How does a protein take hold of a surface that is partly oily and partly polar? At this site, aromatic side chains on β-strands lie among helices and loops bearing amides and charges. A binder has to cover the rings closely while leaving the polar groups with either a partner or access to water.

Our target is a UpxY family transcription antiterminator from Mucilaginibacter pallidiroseus, and our binder is a nanobody. Every structure and outcome you will meet is a computational prediction, and none comes from an assay.

Here is the target: MKSPNDPNWMVLYTRSKWEKKVNRLLNDQNIVAYCPLVKTSKKWVDRQKVVEIPLFNSYIFVYARHLDLEKIVQTTGVVTYISYCGKPAIVRGQDIENIRAMVNKYHDLQAIPLQNLNIGDEAAILSGPWNNYQGAIQKINGKSVVMILKSMNYALTIRTDLQTLTPISKRN

And here is the starting nanobody: DVQLQASGGGSVQAGGSLRLSCVASQNILSKSVLGWYRQVPGSQRERVALIDEYFTMYAGSVEGRFTISRDNAKNSIYLQMNNLKPEDSAVYYCRAISSGDYWGQGTQVTVSS

A model of the two together, with the target as the first chain:
Amino acid sequence: MKSPNDPNWMVLYTRSKWEKKVNRLLNDQNIVAYCPLVKTSKKWVDRQKVVEIPLFNSYIFVYARHLDLEKIVQTTGVVTYISYCGKPAIVRGQDIENIRAMVNKYHDLQAIPLQNLNIGDEAAILSGPWNNYQGAIQKINGKSVVMILKSMNYALTIRTDLQTLTPISKRN
Amino acid sequence: DVQLQASGGGSVQAGGSLRLSCVASQNILSKSVLGWYRQVPGSQRERVALIDEYFTMYAGSVEGRFTISRDNAKNSIYLQMNNLKPEDSAVYYCRAISSGDYWGQGTQVTVSS
Repeated sequence: MKSPNDPNWMVLYTRSKWEKKVNRLLNDQNIVAYCPLVKTSKKWVDRQKVVEIPLFNSYIFVYARHLDLEKIVQTTGVVTYISYCGKPAIVRGQDIENIRAMVNKYHDLQAIPLQNLNIGDEAAILSGPWNNYQGAIQKINGKSVVMILKSMNYALTIRTDLQTLTPISKRN
Repeated sequence: DVQLQASGGGSVQAGGSLRLSCVASQNILSKSVLGWYRQVPGSQRERVALIDEYFTMYAGSVEGRFTISRDNAKNSIYLQMNNLKPEDSAVYYCRAISSGDYWGQGTQVTVSS
């Protein structure tokens, strides 16, 4: 059983477009940090190029003790840590592994807050017994959902280039 | 207090393999995030690999070539290094992060062309 001083995965909020730099600065201090990067294609004048961009805008994960957060947020580019009910938001190690697996599996993966889905689709996701759903593709706002991170209120999606909206049909 | 003892370094030709070991003096590995780091003189220590109960992570420069593992019964952390390159030459340090933050003394890896 973990004590209050045991380290956990927590979330830092960074300045826009500083996610990779903050990740590097934290790791230079030997602070365990993870910035999930998604491979995506950029069109150049005469070819496609694969680049890596942060999956979550302005968020980076850090593995640390709560008491270390005040020092950690002094890192250049860190604005604050994310809190819930006055305490740092805790991310499970399994959620970190699930994110890592998904960014390695899919190109063009996006993280979309559940509240940015259509009202009916969000309600279906939140009301169901979904926990980190990894299953059949369900089309929402022209995107295919490949995972639900219910504890973080995010859906991980891939772009389908189709505008067809499909109700969520697989629940568990 | 916890002590980590690293071993298994040495000299090897490019393309070769080495296996690093790190033994903890106490039974803490099941409750820890464990890692291997490396340092070239004049540079900052860099993370090579991490492992805990649920996840593993690797530096991009070693992914597909290195494998971190642990044996909780032997209080040991391992790094299998395959297809070694001269740029992998460094002192390698094991690390355990729990309620405390513990580092091994390092073991030298030298890869010649």

Numbering runs sequentially along each chain, without an antibody scheme. In the starting model, the binder's Val33, in CDR1, and Ile97, in CDR3, lean on target Tyr63. From CDR2, Leu50, Phe55 and Met57 cover the target's Val32, Trp9 and Tyr34, while Tyr54 reaches a helix at target Gly93 and Gln94. The binder's Arg47 and Arg95 supply hydrogen bonds, as does the backbone of its Thr56.

Each variant is built on the running best and compared with it.

## Variant 1: D52G

In the D52G variant, predicted recognition of the target is poorer. The binder's Asp52, in CDR2, only grazes target Trp9, yet with glycine there the complex has no reliable placement. So faint a contact hardly explains the loss. Glycine may loosen the loop in this setting.

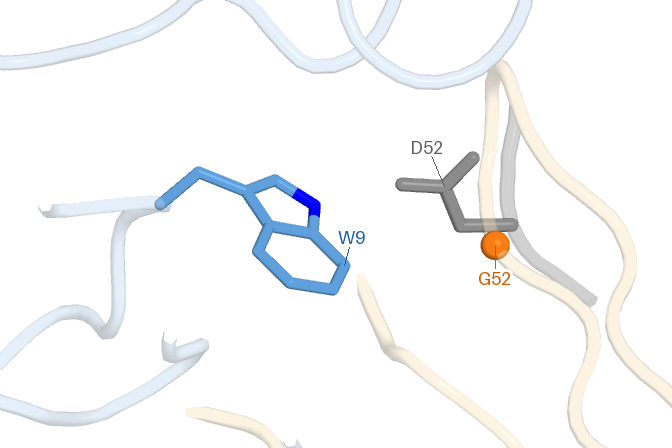
D52G is shown near target Trp9, with the old side chain in gray, the new residue in orange and the target in blue. Dashes in these pictures mark polar contacts in a single prediction; the description keeps to bonds found in a majority of the models.

## Variant 2: S98K

The S98K variant is predicted to lose affinity. The binder's Ser98, in CDR3, brushes Pro7 in a target loop, and the lysine version finds no dependable binding position. Perhaps a long, charged chain is awkward where a small hydroxyl group fits.

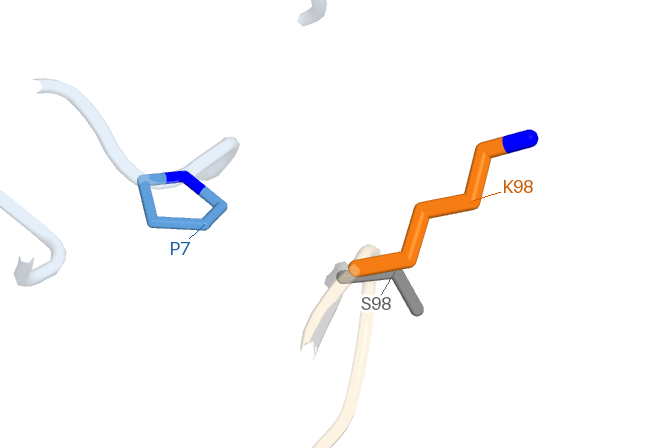
S98K is overlaid on the earlier design's pose, beside target Pro7.

## Variant 3: M57G

Following M57G, modelled binding is reduced. The binder's Met57 lies against target Trp9 and Tyr34, where its flexible, nonpolar chain can follow the shape of the rings. Glycine offers them no side chain, and the docking becomes uncertain. We can infer that this aromatic patch needs covering.

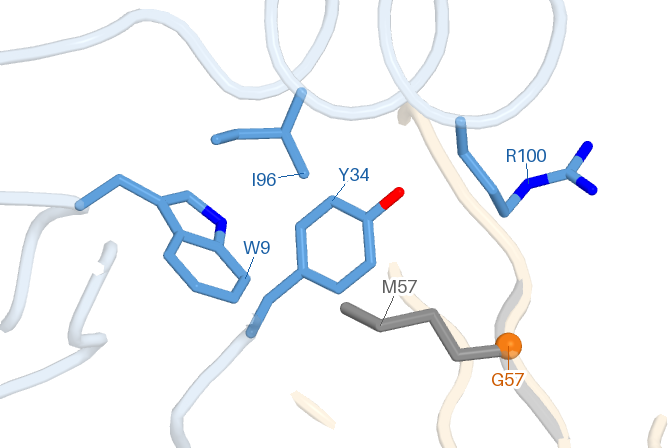
M57G is placed on the earlier pose, with target Trp9, Tyr34, Ile96 and Arg100.

## Variant 4: L50Q, F55P and R95D

With L50Q, F55P and R95D together, predicted recognition is poorer, and no convincing complex emerges. Consider what the binder gives up. Leu50, resting on target Val32, turns polar. Phe55, against target Trp9 and Glu97, trades its aromatic ring for a proline that constrains the backbone. Arg95, which lies along target Asn30 and hydrogen bonds to its backbone, becomes short and negative. Any of these could hurt, and we cannot divide the blame.

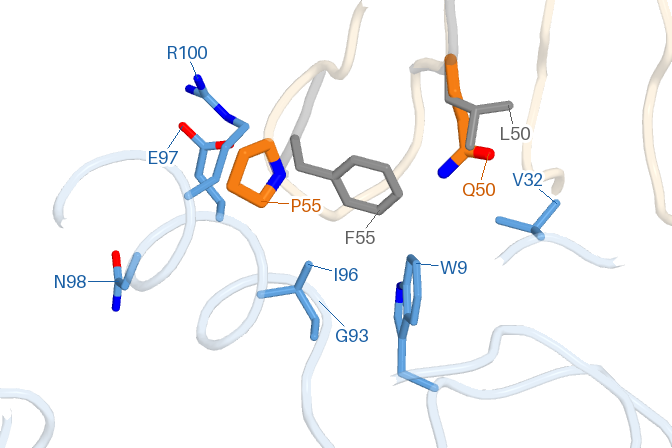
F55P and L50Q are superimposed on the earlier pose, among target residues including Trp9, Val32 and Glu97.

## Variant 5: V33A

The V33A variant gains a great deal of predicted affinity. In CDR1, the binder's Val33 packs against target Tyr63, and alanine still does so with two fewer methyl groups. The partner is unchanged, so the contact alone does not explain the gain. One reading is that branched valine crowds the ring, while alanine lets the surfaces settle together.

We carry V33A forward as the running best. In this model, the binder's Ser99 makes a backbone hydrogen bond to target Arg65.

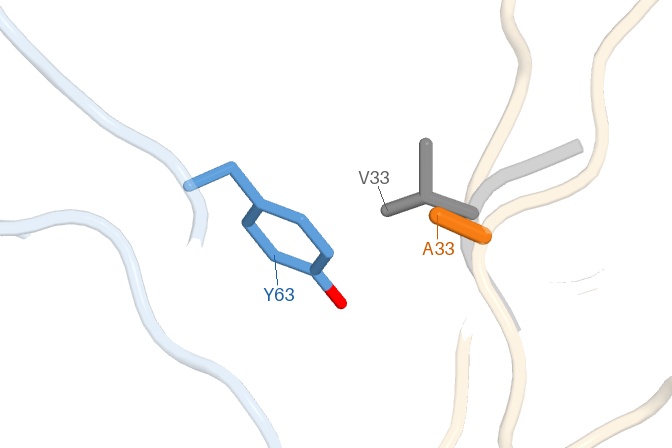
V33A is shown next to target Tyr63.

## Variant 6: L50Y, S98L and S99I

Following L50Y, S98L and S99I, computed binding is sharply reduced, with no trustworthy arrangement of the two proteins. All three swaps enlarge the binder: Leu50 over target Val32, Ser98 at the edge of target Pro7 and Arg65, and Ser99 at its bond to that arginine. Isoleucine retains the backbone atoms for the bond, but its branching could displace them. Crowding is plausible, though we cannot say which swap is responsible.

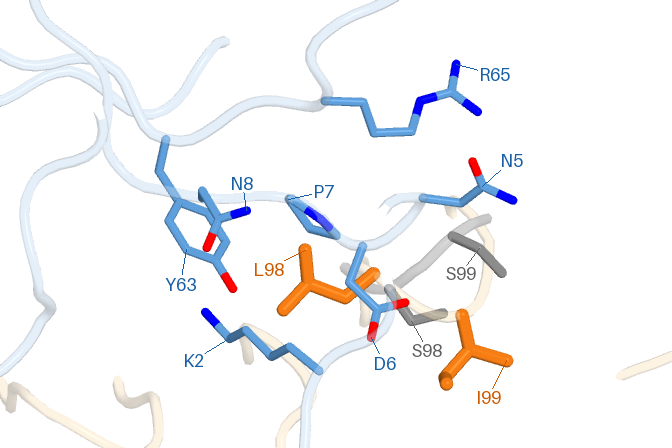
S99I and S98L are laid over the earlier pose, near target residues including Asn5, Pro7 and Arg65.

## Variant 7: S30D, S98D and S99Y

In the variant combining S30D, S98D and S99Y, predicted recognition is much poorer. The binder's Ser30, in CDR1, has no consistent target contact, while Ser98 and Ser99 face the loops carrying target Pro7 and Arg65. With two added negative charges and a large ring, the binder no longer settles into a credible position. This variant cannot separate charge from bulk.

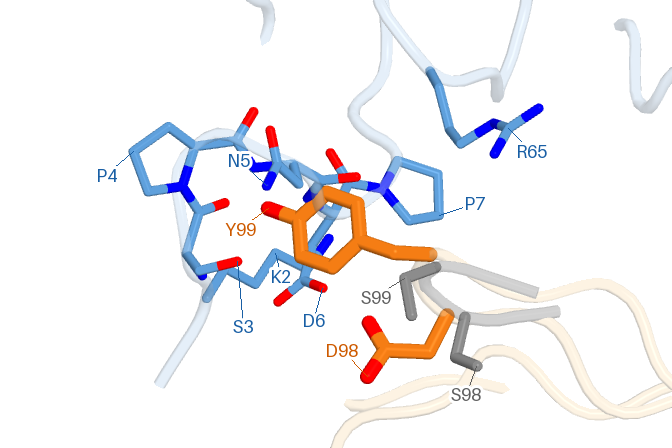
S99Y and S98D are overlaid on the earlier pose, beside target Lys2 through Pro7 and Arg65.

## Variant 8: M57G

The M57G variant, now built on the binder with Ala33, loses much of its predicted affinity. Here the binder's Met57 packs only against target Tyr34, yet removing the side chain again leaves the docking unresolved. The same swap has cost us in two backgrounds, which strengthens the case for nonpolar bulk at this position.

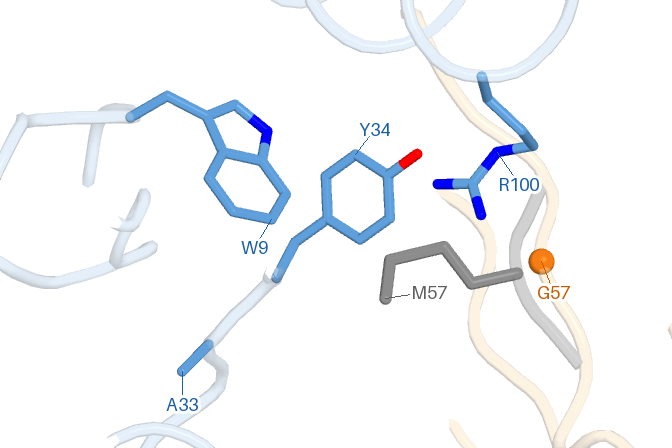
M57G is set on the earlier pose, with target Trp9, Ala33, Tyr34 and Arg100.

## Variant 9: S98D

Following S98D alone, modelled binding is greatly reduced. You might expect aspartate to pair with target Arg65, which the binder's Ser98 skims along with Pro7, but no reliable complex forms. Target Asp6 is also nearby, so repulsion is possible, as is the cost of stripping water from a carboxylate. This swap is enough to cause a large loss without its companions from variant 7.

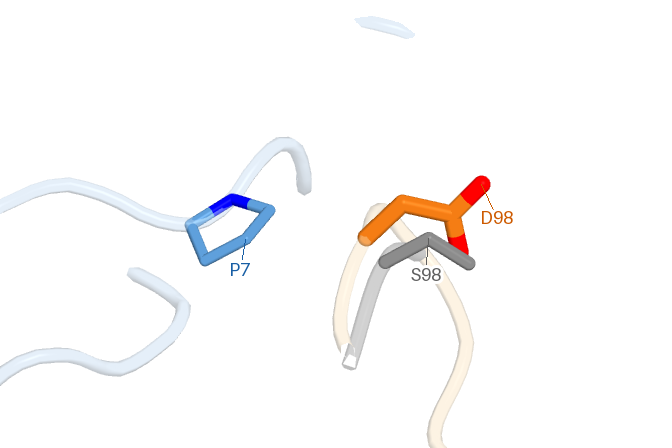
S98D is shown with target Pro7.

## Variant 10: S98P

In the S98P variant, predicted recognition is much poorer. The binder's new proline still grazes target Pro7, but the light touch on Arg65 disappears. That seems too little to account for such a drop. Proline restricts the backbone and removes its amide hydrogen, so it may disturb the shape of CDR3.

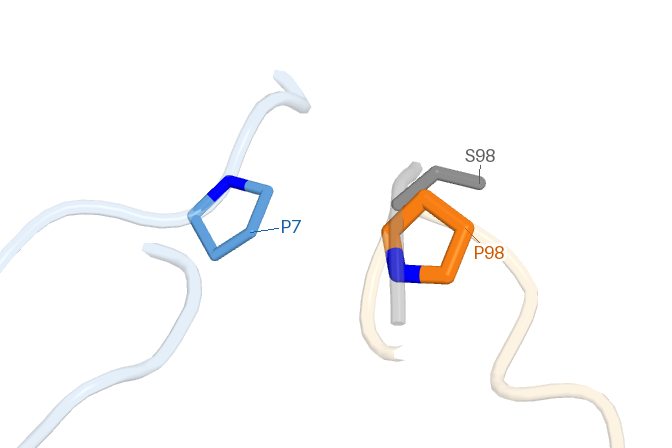
S98P is shown facing target Pro7.

## Variant 11: S98R

The S98R variant is expected to lose affinity. The binder's arginine keeps serine's glancing contacts with target Pro7 and Arg65 and also reaches Asp6, but only faintly, without a salt bridge. Lysine, arginine and aspartate have now each lowered predicted binding, suggesting that this spot is ill suited to charge of either sign.

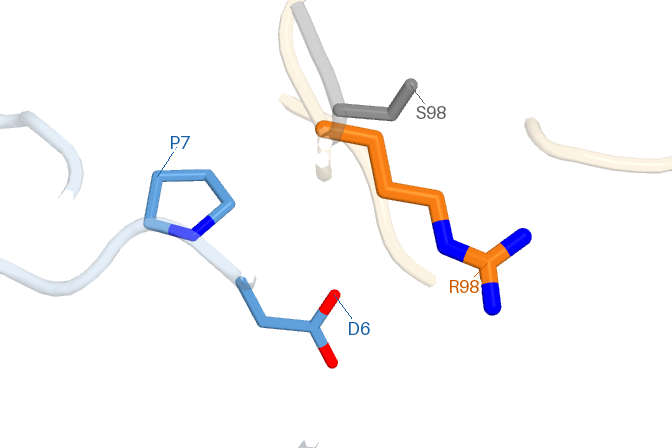
S98R is shown alongside target Asp6 and Pro7.

## Variant 12: M57L

Following M57L, predicted binding is enhanced. Where the binder's methionine meets only target Tyr34, leucine packs against Trp9, Tyr34 and Arg100. Its forked, less flexible side chain probably fills this space better. Nearby, the binder's Thr56 gains a backbone hydrogen bond to target Glu97, while its Tyr54 lets go of target Gln94.

The running best now carries V33A and M57L.

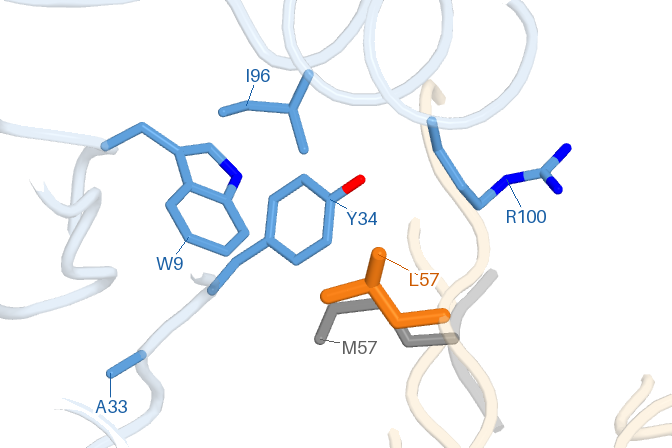
M57L is shown among target Trp9, Ala33, Tyr34, Ile96 and Arg100.

## Variant 13: Y54G

In the Y54G variant, computed recognition is poorer. The binder's Tyr54 lies on the target helix at Gly93, whose lack of a side chain lets a ring come close. Glycine in its place merely brushes target Gly93, Gln94 and Glu97. The binder's Asp52 picks up a hydrogen bond to target Tyr63, but this apparently does not repay the lost packing.

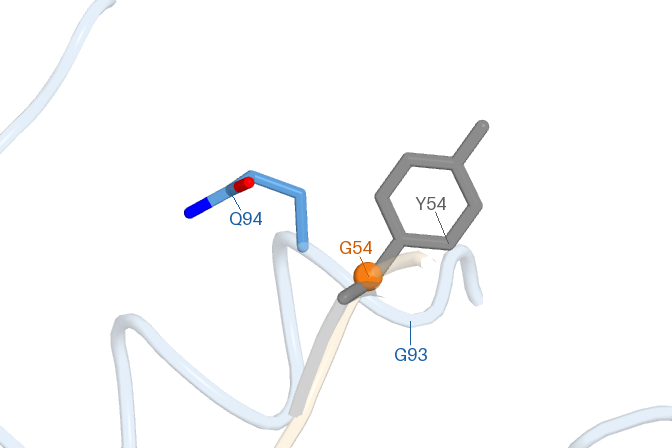
Y54G is shown beside target Gly93 and Gln94.

## Variant 14: L57I

The L57I variant suffers a large loss of predicted affinity. Isoleucine has the same atoms as leucine but branches closer to the backbone. It keeps the contact with target Tyr34 and loses Trp9 and Arg100, although the binder's Tyr54 regains target Gln94. Methionine also reached only Tyr34, so lost contacts may be just part of the story. The early branch may itself fit badly.

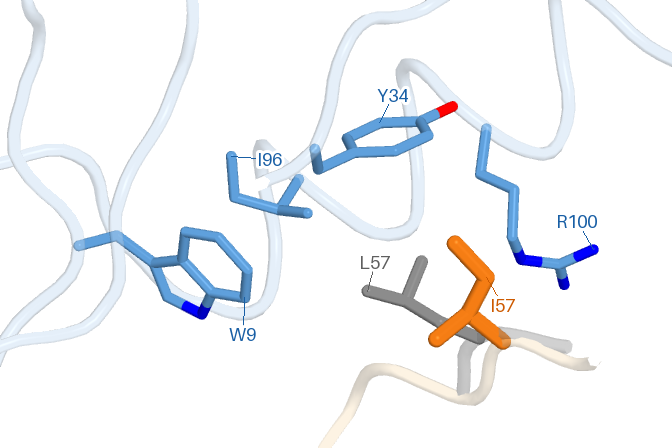
L57I is shown with target Trp9, Tyr34, Ile96 and Arg100.

## Variant 15: D52G, Y54G and S98N

Following D52G, Y54G and S98N, modelled binding is enhanced, and we keep all three. At binder position 52, a faint contact with target Tyr63 vanishes. Position 54 exchanges packing on target Gly93 for light contact with Gly93, Gln94 and Glu97. Asparagine at 98 still grazes target Pro7, though no longer Asn5. Meanwhile, the binder's Phe55 gains packing against target Tyr63.

Notice that each glycine swap lowered predicted binding when tried alone, D52G in an earlier background. Together they may let CDR2 reshape and seat Phe55 better. But S98N is never tested alone, so the credit belongs to the combination.

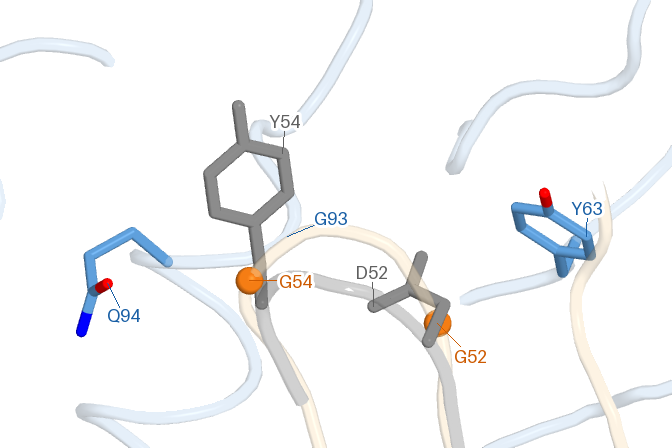
Y54G and D52G are shown near target Tyr63, Gly93 and Gln94.

## What this target asks of a binder

The best design overall carries V33A, D52G, Y54G, M57L and S98N. It is predicted to bind far better than the starting nanobody, with a confidently modelled interface.

Its sequence is: DVQLQASGGGSVQAGGSLRLSCVASQNILSKSALGWYRQVPGSQRERVALIGEGFTLYAGSVEGRFTISRDNAKNSIYLQMNNLKPEDSAVYYCRAINSGDYWGQGTQVTVSS

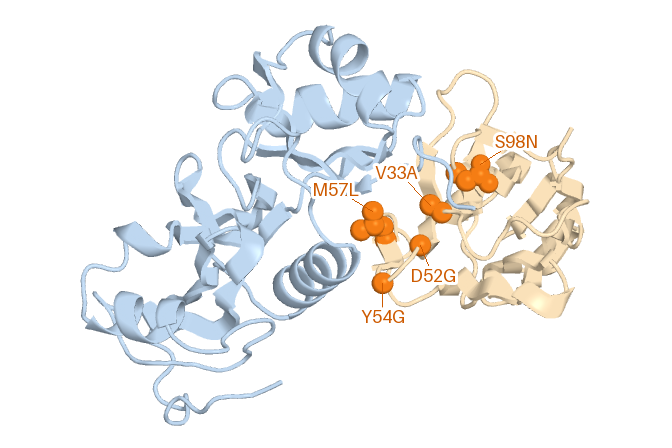
The whole final complex is shown with the target in pale blue, the binder in pale orange and the side chains that differ from the start as orange spheres.

The predictions favor a closely fitted nonpolar center. On the binder, that means small alanine at 33 against target Tyr63, and leucine at 57 over target Trp9 and Tyr34. The model also places binder Phe55 against target Trp9, Tyr63, Gly93 and Ile96, and binder Leu50 on target Val32, though neither is tested singly.

Around this center sit polar contacts whose individual worth is also untested. The binder's Arg47 hydrogen bonds to target Asn27 and the backbone of target Ala33, and its Arg95 to the backbone of target Asn30. Binder Thr56 uses its backbone to hold target Glu97 and Arg100, and binder Ser99 does likewise with target Arg65. The framework's Glu63 forms a salt bridge with target Arg100 and a hydrogen bond with target Asn104.

At binder position 98, the predictions favor a small, neutral, polar residue and disfavor charge or proline. They argue against glycine or isoleucine at 57, and against added bulk at 33. Glycines at 52 and 54 are favored only as a pair, in the company of the binder's Asn98.